User: The target is a carboxypeptidase regulatory-like domain-containing protein from an unclassified Ignavibacteriota bacterium: MEYKMKKITIIALVALMGLMSSYKVSEAQFFGVVLSLTGYVVDSDTKEPIAMRVEAFDNKGNRIYYGRTKSENDGYYFITGLKPGAKYTVKLSDNERYADKEEKISMPEVKEYEEIKRDFLVEDKVETAHPGK

The starting design is a 63-residue minibinder: DKEEQFVINVAELMKYVVEIAKNPSKKPELLLKFKVLSESMMDQFDLTDEQKKVLDSVYKLFQ

Computed backbone of the complex, before any changes:
């Protein structure tokens, strides 16, 4: 079992290295420290996992992430490639029942990789329109 | 930039592959991260069908 896992790991890494080399990367690049933003998209009241489009934009308006959450994945999202100290806008959309949501997220100034946990609570359009009635 | 983000995303996928080998009990969690990120990459970058097949093939190695 363990030696089979090592073989599978090597095969996967070779394939991914081939993928990286097949993409047009100009000169040598320096990334610096990279951060990730992750969490769950859920109903603000029931905490039920909600399917929505998730987009992230840098401070110049470039979309640096596109994805979708799914109920079978507990509403999980995972965004990487973020810079320490940078500001991003996360937009949740494309669900008939839930209001769109847009949040500005500031990344911490840190010197090593970190996963920043942030759940997004989305509002049911019906409940928002008629609160308590 | 797009090229930088691509390399960062592939490096992240490679980290998941290594971590599954080191900690097999976390395979479902890490495979989910792999799937979510690879699907995002297919929408975010102008990948060829061959490149998309690489992502799918690596994912299937661990299912």
């Amino acid at each position: 079992m363990e030696y089979k896992m090592k073989k599978i790991t090597i095969i996967a890494l070779v394939a991914l290295m081939g993928l990286m080399s097949s993409y047009k990367v100009s000169e040598a690049q320096f990334f610096g420290v990279v951060l990730s933003l992750t969490g769950y998209v859920v109903d603000s009241d029931t905490k039920e996992p909600i399917a929505m489009r998730v987009e992230a934009f840098d401070n110049k308006g470039n979309r640096i992430y596109y994805g979708r959450t799914k109920s079978e994945n507990d509403g999980y999202y995972f965004i990487t490639g973020l810079k320490p100290g940078a500001k991003y806008t996360v937009k949740l959309s494309d669900n008939e029942r839930y209001a769109d949501k847009e949040e500005k997220i500031s990344m911490p100034e840190v010197k090593e990789y970190e996963e920043i946990k942030r759940d997004f609570l989305v509002e049911d359009k019906v409940e928002t329109a008629h609160p308590g009635k | 930039d797009k090229e930088e983000q691509f390399v960062i995303n592939v490096a992240e996928l490679m980290k998941y592959v290594v971590e599954i080998a080191k900690n097999p009990s976390k395979k479902p969690e890490l495979l989910l991260k792999f799937k979510v990120l690879s699907e995002s990459m297919m929408d975010q970058f102008d990948l060829t069908d061959e490149q998309k097949k690489v992502l799918d093939s690596v994912y299937k190695l661990f299912q």

Where do they meet?

Advisor: Binder helices 1 and 3 lie against a hydrophobic target helix bearing A12, L13, L16, L19 and M20, with Y23 just beyond. Binder helix 2 and another face of helix 1 meet target strands bearing Y65, Y76 and F78. All structures and outcomes here are computed predictions, not laboratory measurements.

User: Each round builds on the best design so far, the reference. What do the binder substitutions M14→L and F62→L do to the strength of the complex?

Advisor: Nothing notable is predicted, so the reference stays. In helix 1, L14 meets target L13, L16 and M17 just as methionine does. In helix 3, L62 loses target M5 and only grazes I8 and A12, perhaps offset by new packing elsewhere.

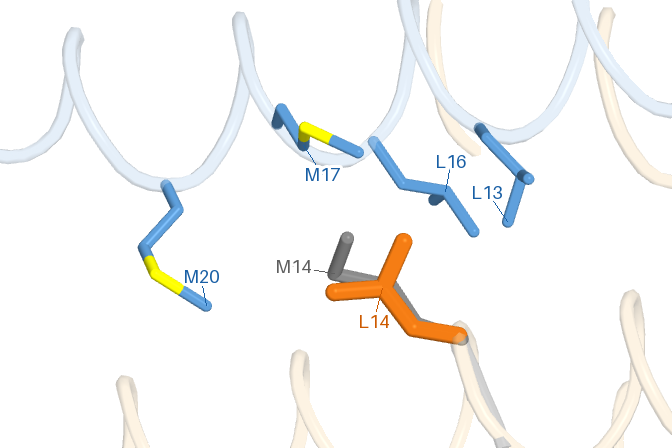
M14→L, with the old side chain gray, the new one orange, and target L13, L16, M17 and M20 blue. Only one of the repeated predictions is pictured each time, with dashes for its possible hydrogen bonds; the text goes by what most predictions agree on, which may be fewer bonds.

User: Would F6→V make a stronger or weaker candidate?

Advisor: Stronger, the prediction suggests, and it becomes the reference. This helix 1 position gives up target L19 and M20 but keeps Y23, which gains packing from binder V7 and a hydrogen bond from binder Q51. Valine may let that tyrosine settle closer.

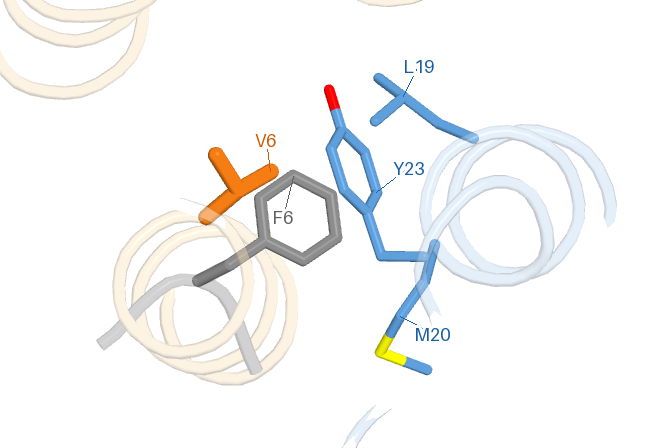
F6→V beside target L19, M20 and Y23.

User: Would E12→P be expected to raise or lower binding?

Advisor: Lower it sharply, by prediction. Binder E12 rests on target F78 and hydrogen-bonds to Y113, whereas the variant cannot be placed reliably. Proline probably disrupts the middle of helix 1.

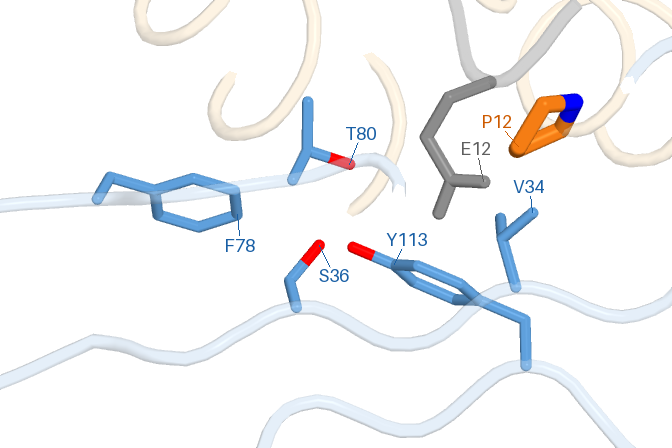
E12→P near target F78, T80 and Y113.

User: Is the variant with E3→V and L55→F a stronger binder than the reference?

Advisor: No, it is predicted to be weaker. V3 keeps target Y23, and F55 in helix 3 reaches target L16 as well as L19. However, binder V7 loses target M20 and Y23, and binder Q51 loses its hydrogen bond. Either substitution could be responsible.

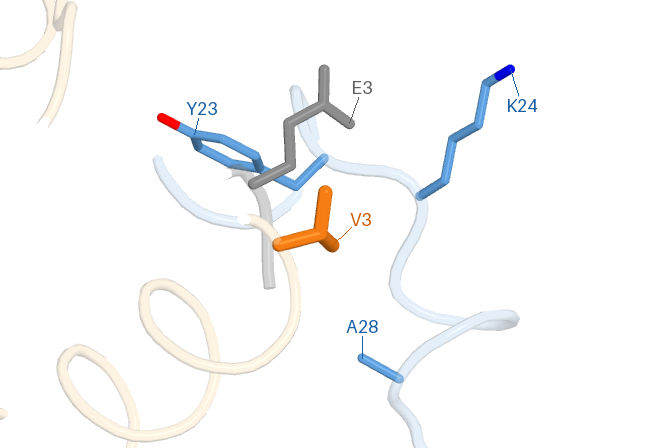
E3→V near target Y23, K24 and A28.

User: Is binding lost with L32→M and F62→Y?

Advisor: Yes, predicted binding declines. In helix 2, M32 keeps target Y76 but loses N73, whose hydrogen bond to binder K35 also goes. Y62 keeps target M5 and I8 but leaves A12. The two effects cannot be separated.

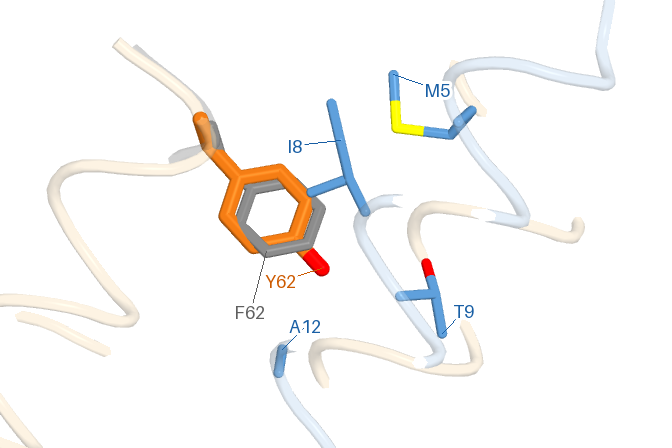
F62→Y beside target M5, I8, T9 and A12.

User: What is the expected outcome of A11→M with E12→M?

Advisor: Improved binding is expected, and both carry forward. M11 reaches target M20, where alanine has no steady contact. M12 keeps target F78 and trades a hydrogen bond to Y113 for packing. Binder K15 and Y16 also engage target Y113. Flexible, nonpolar methionines plausibly suit these surfaces, though neither earns the credit alone.

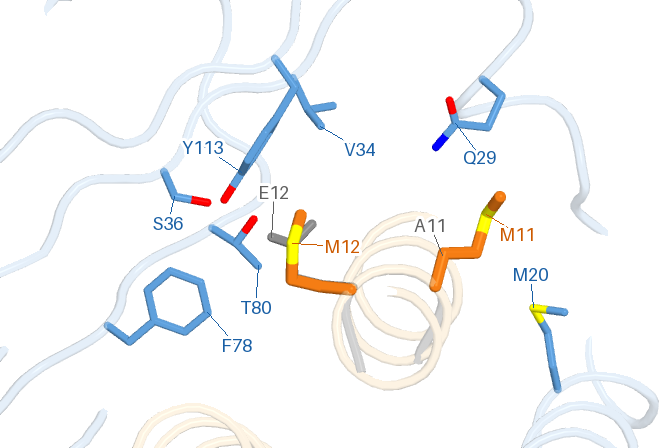
A11→M and E12→M with target M20, F78, T80 and Y113.

User: What do E4→L and Q51→V do to the complex?

Advisor: They weaken it in the prediction. L4 adds packing against target V25 and Q29, while V51 in helix 3 keeps target L19 but cannot hydrogen-bond to Y23. Binder M12 also shifts from target F78 to T80. These losses may outweigh the gains.

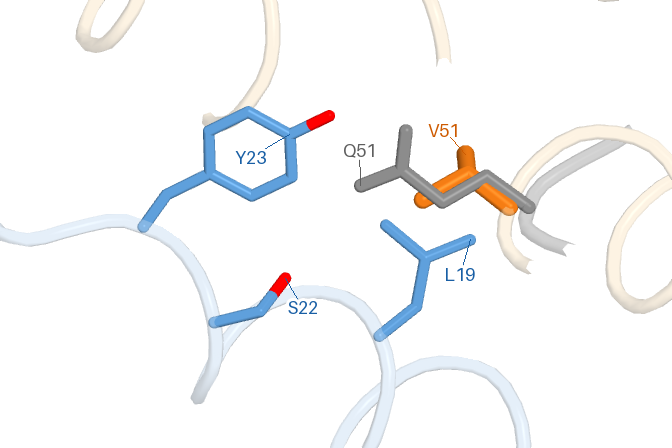
Q51→V beside target L19, S22 and Y23.

User: Would V58→F be a stronger or weaker candidate?

Advisor: Far weaker, as modelled. V58 in helix 3 sits against target A12 and L16, while phenylalanine retains only A12. The ring is probably too bulky where the helices meet.

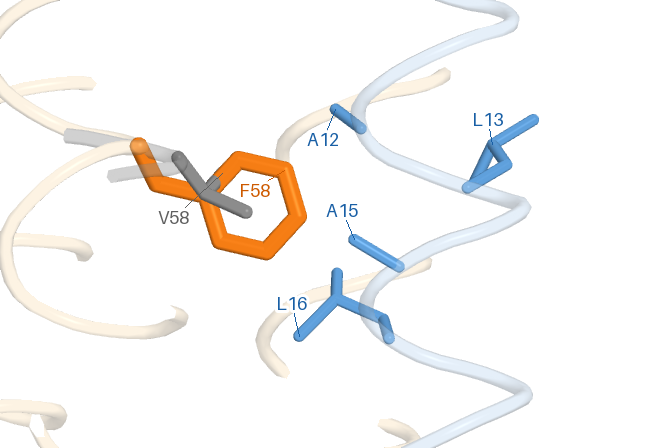
V58→F facing target A12, L13, A15 and L16.

User: Should M12→S raise or lower binding?

Advisor: Lower it, according to the prediction. Serine loses methionine's packing against target F78 and Y113 and merely brushes T80. It seems too short and polar to cover this aromatic patch.

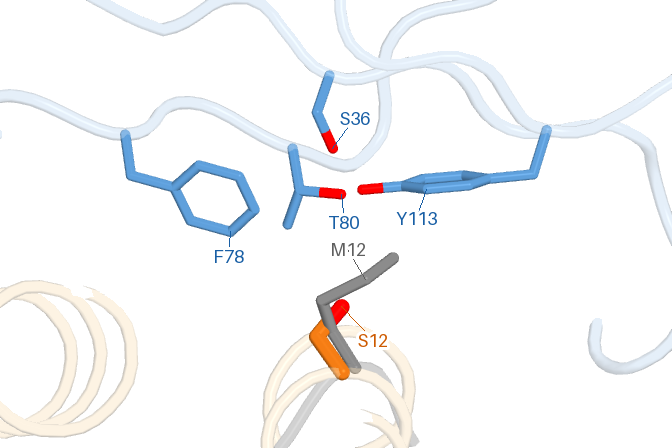
M12→S near target S36, F78, T80 and Y113.

User: Does V6→L give a stronger binder than the reference?

Advisor: No, a weaker one is predicted. Leucine still touches target Y23, but that residue's hydrogen bond to binder Q51 disappears. Other contacts form, so the cause is unclear.

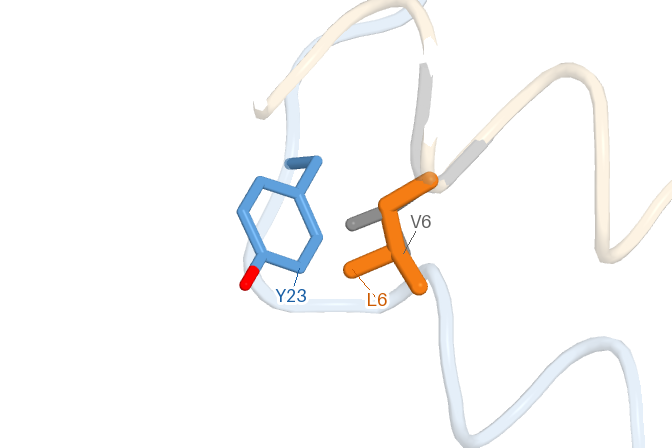
V6→L beside target Y23.

User: Is binding lost with V7→S?

Advisor: Yes, computed binding declines. V7 in helix 1 nestles among target M20, Y23 and V25, a patch that serine only skims. Binder Q51 also loses target L19 and Y23. A nonpolar side chain probably holds this cluster together.

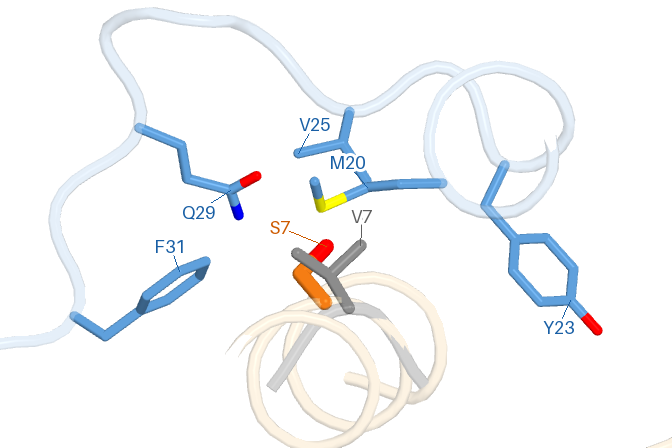
V7→S among target M20, Y23, V25, Q29 and F31.

User: What outcome is expected from E39→Q?

Advisor: Binding is predicted to be about unchanged, so E39 stays. Its salt bridge from helix 2 to target K70 gives way to faint contact with K70 and N73, suggesting that the charge pair contributes little.

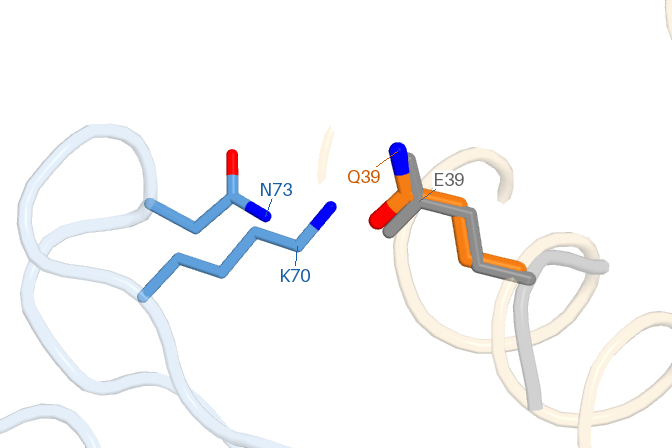
E39→Q near target K70 and N73.

User: What does Y16→F do to the strength of the complex?

Advisor: It strengthens the modelled complex and joins the reference. This helix 1 ring stays on target F78 but loses its hydrogen bonds to Y113 and E115. Binder M12 gains target T80, and binder Q44 bonds to the backbone of target I64. The hydroxyl's bonds may not repay the cost of taking it out of water.

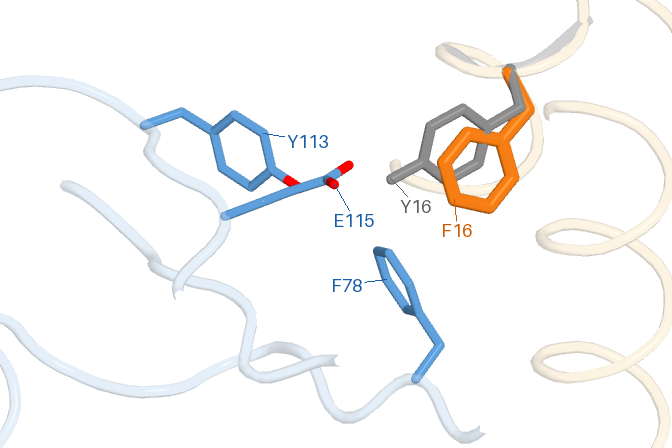
Y16→F beside target F78, Y113 and E115.

User: Would Q5→P with V6→I be a stronger or weaker candidate?

Advisor: Neither; the prediction is about equivalent, and the reference stands. I6 meets target Y23 as valine does, and position 5 loses only a glancing contact with target I64. Proline may be tolerated this near the start of helix 1.

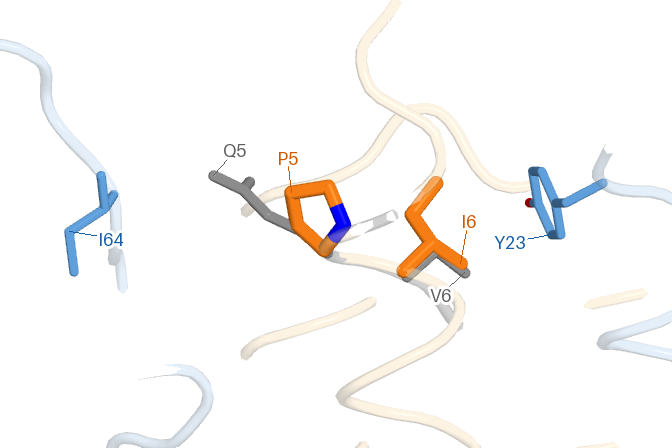
Q5→P and V6→I with target Y23 and I64.

User: Would V36→W be expected to raise or lower binding?

Advisor: It is expected to lower it. V36 in helix 2 touches target N73, Y76 and Y77. Tryptophan spreads further, hydrogen-bonding to target Y65 and the F78 backbone, but binder K35 loses target N73 and binder V7 loses target M20. Accommodating the large ring may disturb the wider fit.

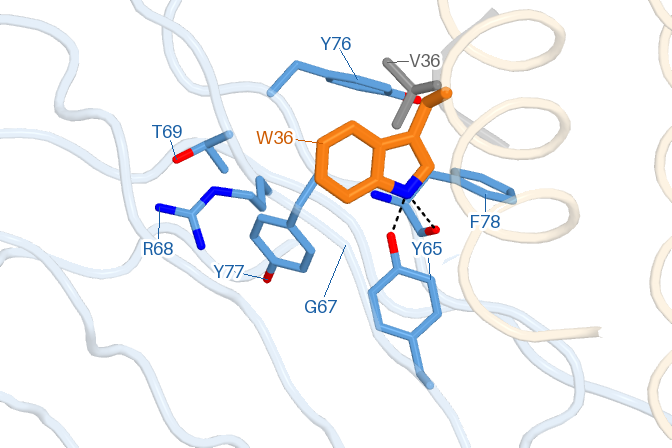
V36→W among target Y65, R68, Y76, Y77 and F78.

User: Is the E4→K variant a stronger binder than the reference?

Advisor: No, it is predicted to be equivalent and is not kept. E4, early in helix 1, has no steady partner, and lysine only grazes target Q29 and F30, so charge seems unimportant here.

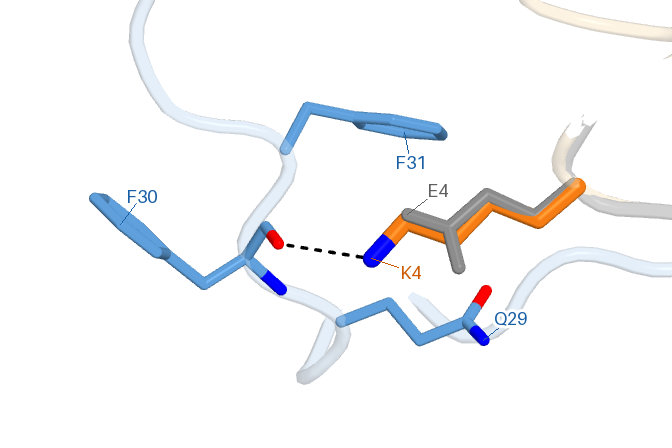
E4→K near target Q29, F30 and F31.

User: Is binding lost with V6→F and F62→L?

Advisor: No, predicted binding is preserved, and the reference stays. F6 adds target L19 to its Y23 contact, L62 loosens against target I8 and A12, and binder Q51 loses its bond to target Y23. That bond is apparently dispensable, and valine's earlier advantage may depend on the surrounding sequence.

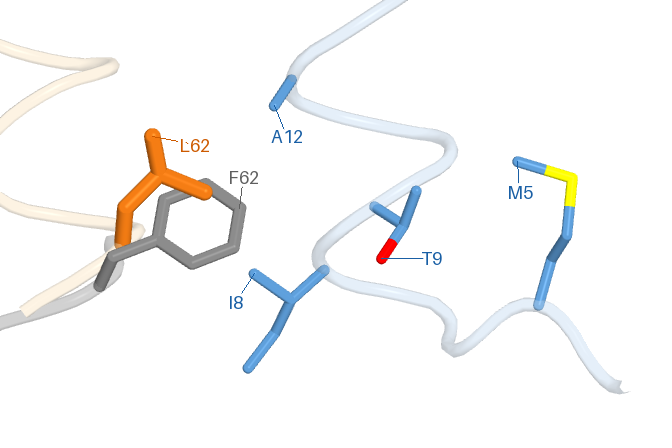
F62→L beside target M5, I8, T9 and A12.

User: Which design is best overall?

Advisor: The one carrying F6→V, A11→M, E12→M and Y16→F, predicted to bind far better than the start: DKEEQVVINVMMLMKFVVEIAKNPSKKPELLLKFKVLSESMMDQFDLTDEQKKVLDSVYKLFQ

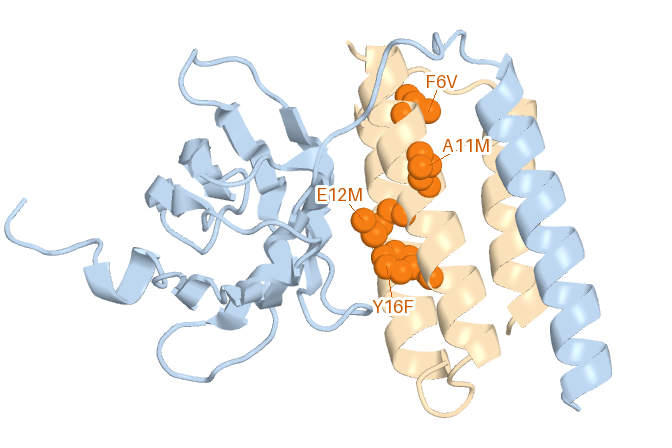
The final complex, with the target pale blue, the binder pale orange and the changed side chains as orange spheres.

User: What does this target want from a binder?

Advisor: The predictions favor well-fitted nonpolar side chains on two surfaces. Along the target helix and the loop after it, binder V7, V10, M14, V17, L55 and V58 supply the packing, with valine preferred over serine at 7 and over phenylalanine at 58. Valine also suits position 6, where leucine fares worse, though isoleucine and phenylalanine are tolerated alongside other substitutions.

At target F78 and Y113, the predictions favor methionine at binder position 12, introduced together with M11, and phenylalanine at 16. Binder L32 and V36 cover neighboring target Y76, while the charges at binder positions 4 and 39 seem to matter little.

They disfavor proline in the middle of helix 1, serine at 7 or 12, and large rings at 36 or 58. Extra contacts or hydrogen bonds alone do not ensure better predicted binding.